Side-chain swaps in a minibinder against bovine cellular retinoic acid-binding protein 2

A methionine, long, flexible and nonpolar, projects from a helix at the binding site on bovine cellular retinoic acid-binding protein 2, a carrier of retinoic acid. The binder is a helical protein of 66 residues. All structures here are modelled complexes, and all outcomes are predictions drawn from them, not measurements.

Target sequence: MPNFSGNWKIIRSENFEDLLKVLGVNVMLRKIAVAAASKPAVEIKQEGDTFYIKTSTTVRTTEINFKIGEEFEEQTVDGRPCKSLVKWESENKMVCEQRLLKGEGPKTSWTRELTNDGELILTMTADDIVCTRVYVRE

Starting binder: EMSIKELIKRARELLKSGAGMSKKMIRILIRILRALIKAKRKGKDPDHVKEVLKVFLKAKKENKKN

Predicted starting complex, target first:
Amino acid sequence: MPNFSGNWKIIRSENFEDLLKVLGVNVMLRKIAVAAASKPAVEIKQEGDTFYIKTSTTVRTTEINFKIGEEFEEQTVDGRPCKSLVKWESENKMVCEQRLLKGEGPKTSWTRELTNDGELILTMTADDIVCTRVYVRE
Amino acid sequence: EMSIKELIKRARELLKSGAGMSKKMIRILIRILRALIKAKRKGKDPDHVKEVLKVFLKAKKENKKN
Repeated sequence: MPNFSGNWKIIRSENFEDLLKVLGVNVMLRKIAVAAASKPAVEIKQEGDTFYIKTSTTVRTTEINFKIGEEFEEQTVDGRPCKSLVKWESENKMVCEQRLLKGEGPKTSWTRELTNDGELILTMTADDIVCTRVYVRE
Repeated sequence: EMSIKELIKRARELLKSGAGMSKKMIRILIRILRALIKAKRKGKDPDHVKEVLKVFLKAKKENKKN
């Protein structure tokens, strides 16, 4: 069974600014966020279906704890509180659907997948924009 | 090129004035300042944090609003 645990270093990022734009983040904040997100610190701890994921940049730190199949609260990538539910799509890929706690906005989701080559692929989706970020273990 | 000490001073002065910054911008600048101070205190390479601050300052200047 693949294990997501580790400290992960980003090696590729596509469409992150476009993702923030469709989510309504202004240009000033988008530029700052893109710069900060070029060197994230990502830590994952997995025990069975239970996950801890910490992501840190110069300007933002998030920590989530969840179990596959159980709703939990987090924030969308642009910082709005939401309910999230993660399910396995395959042995090595999890998919998260999100719904906002308040208000309306683009439909958001994310996936995390381990490849056979040992890469972690994060996708983040808002409406028709898909941001892809790829990591390797440190 | 500005030293980390000069950048910390600049960030503190900007926070003290508060001019032209939203609450979110102020929170971001505080985090950048804390990261600069930590890098200076621990003798760590501040290059990424300095780059983020430079982007912050450029974005603020170009996106000036009443």

The methionine is target M28. Target L29, K31, I32, A35, A36 and S38 are also helical, while target N26, K39, T58 and V59 lie in loops. The binder meets the site with helices 2 and 3. Below, target residues are labelled as such, and all others belong to the binder. Each variant is compared with the parent sequence, the best design so far, and its swaps are kept only if it scores above that parent.

(1) K54R and K60V alter helix 3, where K54 has no lasting target contact and K60 grazes target M28. Predicted affinity is essentially unchanged. R54 stays clear of the target and V60 still only brushes the methionine, suggesting that both positions are peripheral.

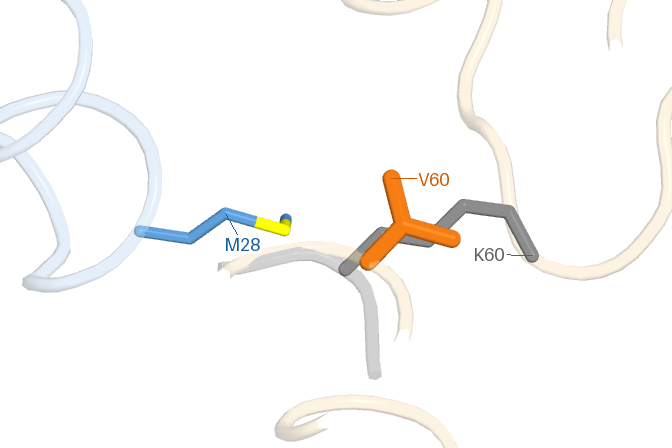
K60V beside target M28, with the old side chain gray, the new one orange and target residues blue. In every panel, a dashed line is a polar contact in that particular model; a bond that most other predictions lack is treated as absent in the text.

(2) K16R changes a helix 1 residue away from the interface, and M25L a helix 2 residue resting against target M28. The variant scores far below the parent. No reliable binding pose emerges, and the contacts offer no explanation for so large an effect from conservative swaps.

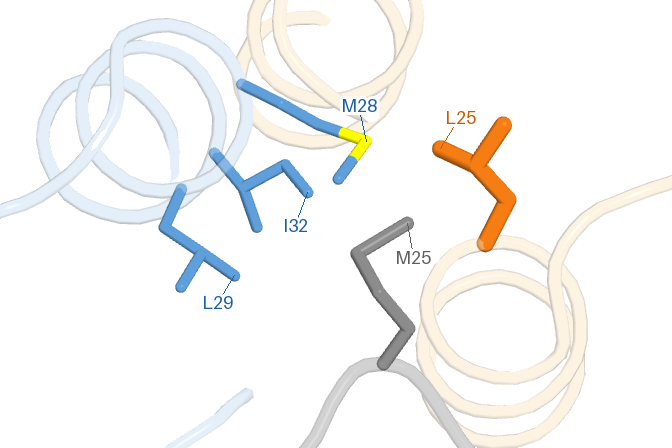
M25L with target M28, L29 and I32, overlaid on the parent's pose.

(3) M25L is now paired with I30T, also in helix 2. M25 lies against target M28, whereas I30 makes no persistent contact. Predicted affinity increases, and this variant becomes the parent sequence. L25 keeps the methionine contact and T30 stays off the target. R31 trades its hydrogen bond to the backbone of target V59 for bonds to the backbone of target T57 and T58, which may help, though neither swap can be credited alone. Leucine at 25 is evidently not enough to explain variant 2.

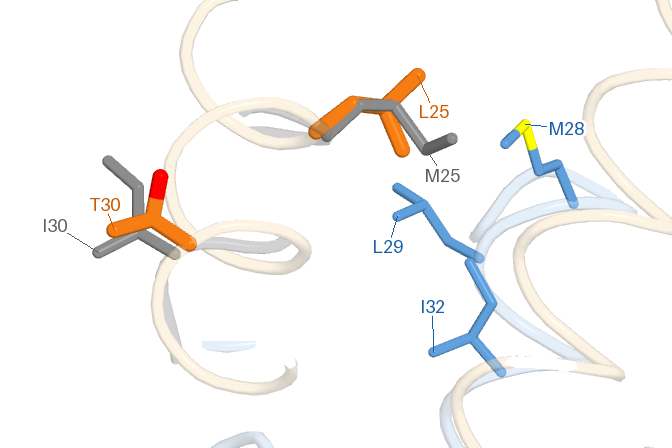
M25L and I30T with target M28, L29 and I32.

(4) R31H, F56L, A59V and N63H come together. R31 lies along the target loop, hydrogen-bonding to target T57, T58 and T61. In helix 3, F56 touches target M28 and I32, A59 touches target M28, and N63 grazes it. The modelled interface deteriorates. The pose shifts, H31 loses the loop and L56 retains only target I32, although V59 and H63 both reach target M28. Histidine is probably too short to replace arginine's bonds in this arrangement.

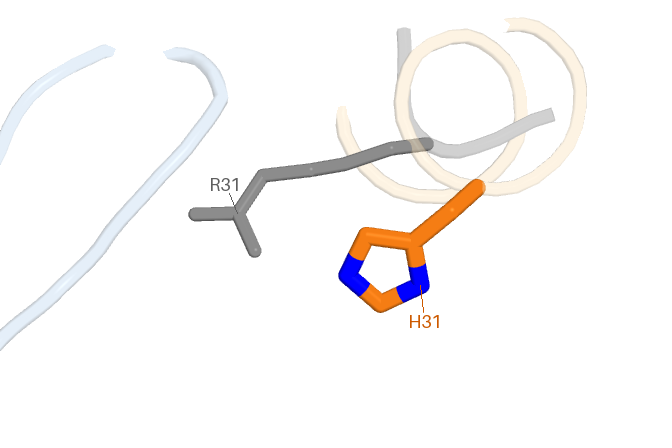
R31H, with the parent overlaid on the new pose and no target residue near enough to draw.

(5) L29G and K40R replace helix 2 residues that have no stable target contact. The result is a predicted loss. Neither new residue reaches the target, and F56 parts from target M28. Glycine may destabilize the helix and remove internal packing that supports the binding face.

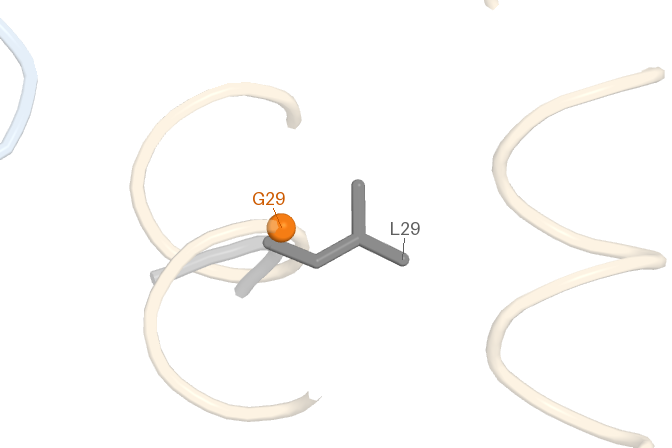
L29G, with no target residue near enough to draw.

(6) A59S and N63G fall late in helix 3, where A59 rests on target M28 and N63 skims it. The variant scores level with the parent. S59 preserves the contact and G63 has none, implying that a small polar residue suffices at 59 and that side chain 63 contributes little.

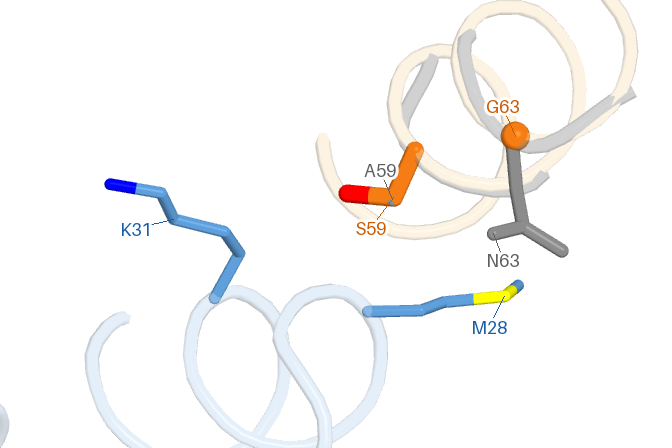
A59S and N63G with target M28 and K31.

(7) I4A, K24Q, K58E and K60V span all three helices. K24 touches target L29 and K60 touches target M28, while I4 and K58 make no regular contact. The modelled interaction gets stronger, making this the new parent sequence. Q24 leaves the target, V60 only grazes the methionine, and A4 and E58 stay clear. The binder shifts: M21 meets target M28, L25 and I28 settle against target L29, and R31 gives up its backbone hydrogen bonds. Better nonpolar packing on the target helix is a plausible cause, but no single swap is isolated.

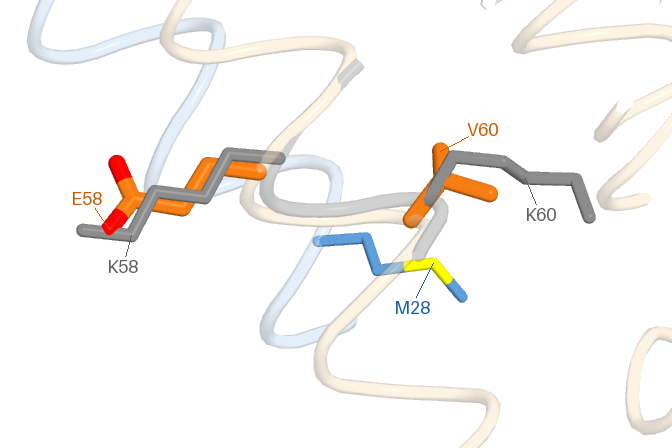
K60V and K58E near target M28.

(8) L25K, H48E, V55Y and A59M all change interface residues. L25 contacts target N26, M28 and L29, and in helix 3, H48 meets target K39, V55 target K31 and A35, and A59 target M28. Predicted affinity decreases sharply, with no dependable pose. Glutamate could in principle pair with target K39, but a charge at the nonpolar 25 contact and added bulk at 55 and 59 may outweigh that.

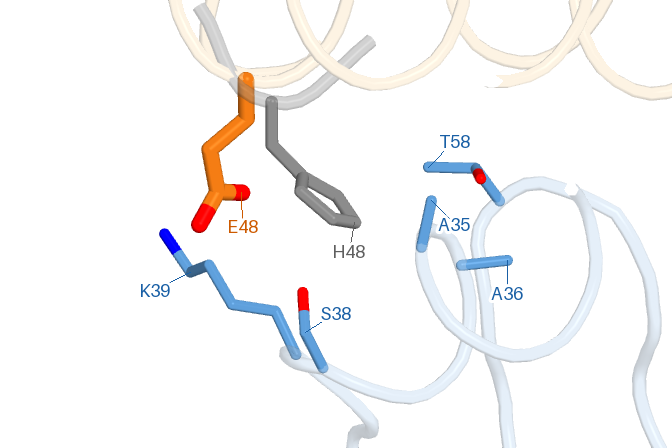
H48E with target A35, A36, S38, K39 and T58, overlaid on the parent's pose.

(9) The swaps are I32L, A35I, D45Q and N63F. I32 and A35 in helix 2 lie against target V59, the loop residue D45 forms a salt bridge with target K39, and N63 touches target M28. A large predicted loss follows, and the binder's placement becomes uncertain. Glutamine cannot supply aspartate's charge, and the reshaped side chains may fit poorly around target V59.

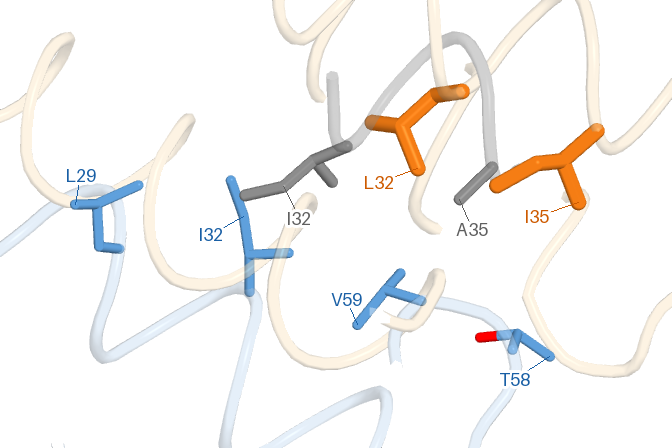
I32L and A35I with target L29, I32, T58 and V59, overlaid on the parent's pose.

(10) A35G, V52G, A59P and N63S are combined. A35 touches target V59, V52 in helix 3 covers target A35 and A36, and A59 and N63 border target M28. The variant falls far below the parent in score and has no convincing pose. Glycine strips away packing surface and, like proline, disfavors helices, so both fit and fold may suffer.

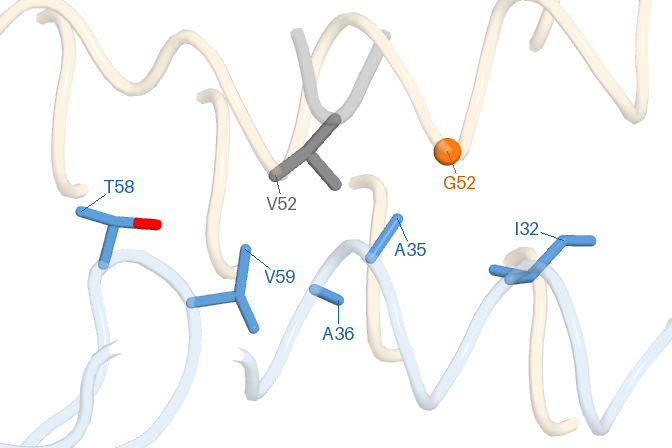
V52G with target I32, A35, A36, T58 and V59.

(11) L25M, L29F, V49E and A59L involve both binding helices. L25 spans target N26, M28 and L29, binder L29 touches target L29, V49 grazes target T58, and A59 meets target M28. The modelled interface deteriorates greatly. M25 keeps only target M28, F29 loses contact, and E49 remains marginal. L59 reaches target M28, K31 and I32, but M21 and I28 let go of the target helix. The larger side chains may pry this patch apart.

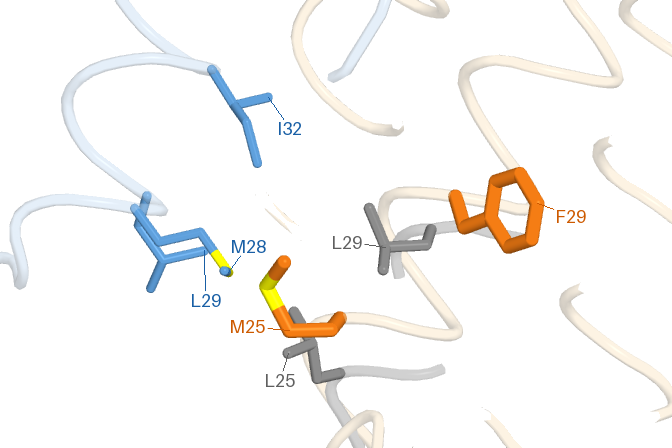
L25M and L29F with target M28, L29 and I32, the parent overlaid on the new pose.

(12) A35E and N63R introduce charges where A35 touches target V59 and N63 touches target M28. Predicted affinity holds about steady. Both contacts persist, perhaps because these flexible side chains pack with their carbon stems and leave their charged tips in water.

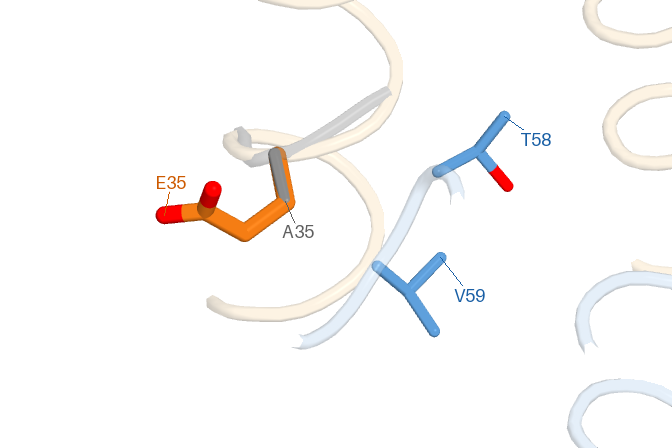
A35E with target T58 and V59.

(13) L25M accompanies V52P. L25 sits against target N26, M28 and L29, and V52 against target A35 and A36. The modelled interaction gets much weaker. P52 still touches both alanines, but the pose moves, M25 retains only target M28, and M21, I28 and L29 lose their hold on the target helix. Proline, lacking a backbone hydrogen-bond donor, may distort helix 3.

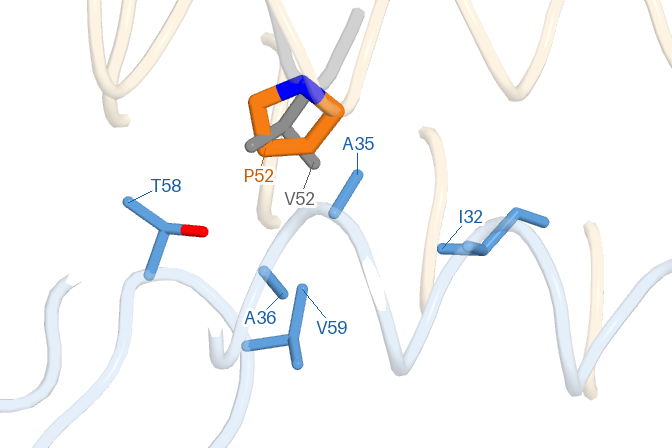
V52P with target I32, A35, A36, T58 and V59.

(14) L36S, V52P, F56Y and V60I are made together. L36 in helix 2 contacts target V59, V52 covers target A35 and A36, F56 lies on target I32, and V60 skims target M28. The predicted loss is large, and no trustworthy pose remains. Proline is again a suspect, as is serine's smaller, polar surface opposite target V59.

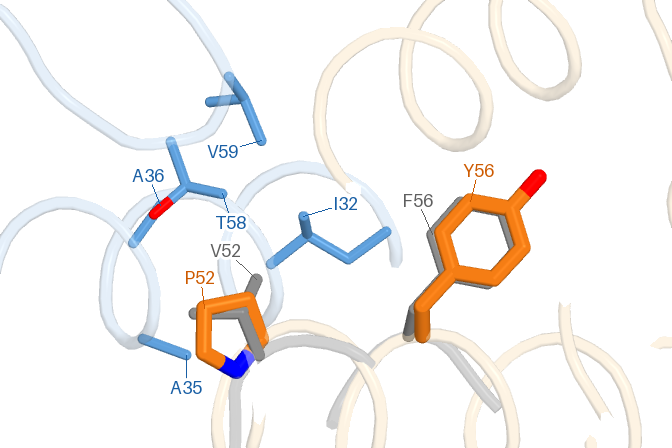
V52P and F56Y with target I32, A35, A36, T58 and V59.

(15) L25M is joined by F56H. L25 contacts target N26, M28 and L29, and F56 contacts target I32. The variant scores about the same as the parent. M25 keeps target N26 and L29, though both it and M21 leave target M28. H56 stays on target I32, joined by binder I32, V55 and A59, which may compensate. The tolerance of L25M here points to the accompanying swaps as the main trouble in variants 11 and 13.

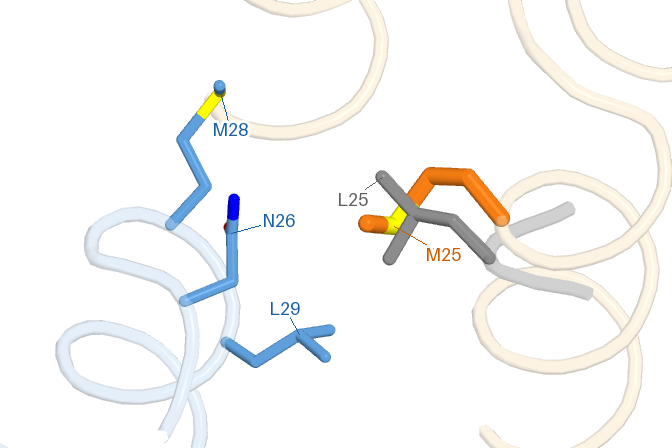
L25M with target N26, M28 and L29.

(16) The swaps are L25R, H48A, V52Y and A59V. L25 touches target N26, M28 and L29, H48 target K39, V52 target A35 and A36, and A59 target M28. Predicted affinity decreases steeply, and the model cannot place the binder with confidence. Arginine probably suits the nonpolar patch poorly, and tyrosine may be too large opposite the alanines.

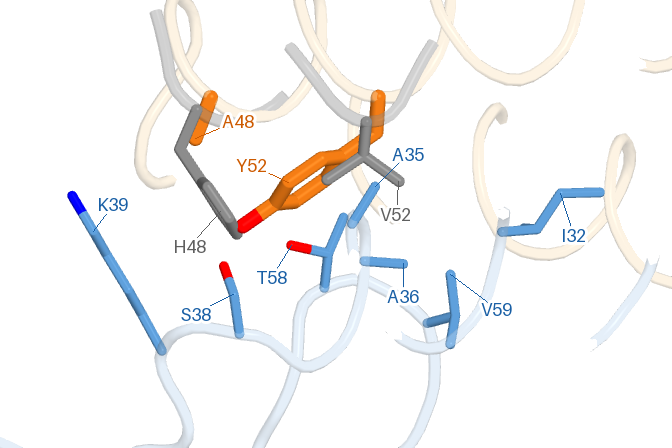
V52Y and H48A with target I32, A35, A36, S38, K39, T58 and V59, overlaid on the parent's pose.

The best design is variant 7, which carries I4A, K24Q, M25L, I30T, K58E and K60V. It scores above the starting binder, and its interface is predicted with confidence.

Final binder: EMSAKELIKRARELLKSGAGMSKQLIRILTRILRALIKAKRKGKDPDHVKEVLKVFLEAVKENKKN

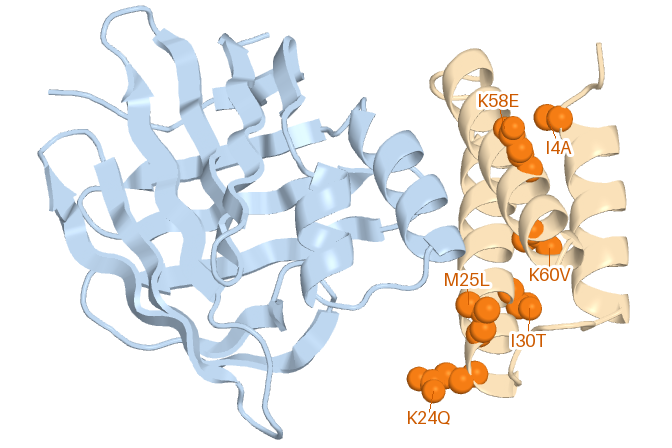
The final complex, with the target pale blue, the binder pale orange and side chains that differ from the start as orange spheres.

The predictions favor a mainly nonpolar face, although the swaps come in groups and individual preferences remain inferences. Target M28 and L29 are covered by binder M21, L25, I28 and L29, with leucine or methionine acceptable at 25. Binder I32 and L36 supply aliphatic packing against target V59, and a ring at 56, phenylalanine or histidine, meets target I32. Compact V52 and V55 fit the surface around target A35, and every variant replacing V52 scores far lower. A small residue, alanine or serine, suits 59. At the polar edge, D45 offers target K39 a negative charge, with H48 alongside. Position 63 is permissive, and 35 accepts glutamate. The predictions disfavor positive charge at 25, bulk at 52 or 59, and proline or glycine within the body of the binding helices.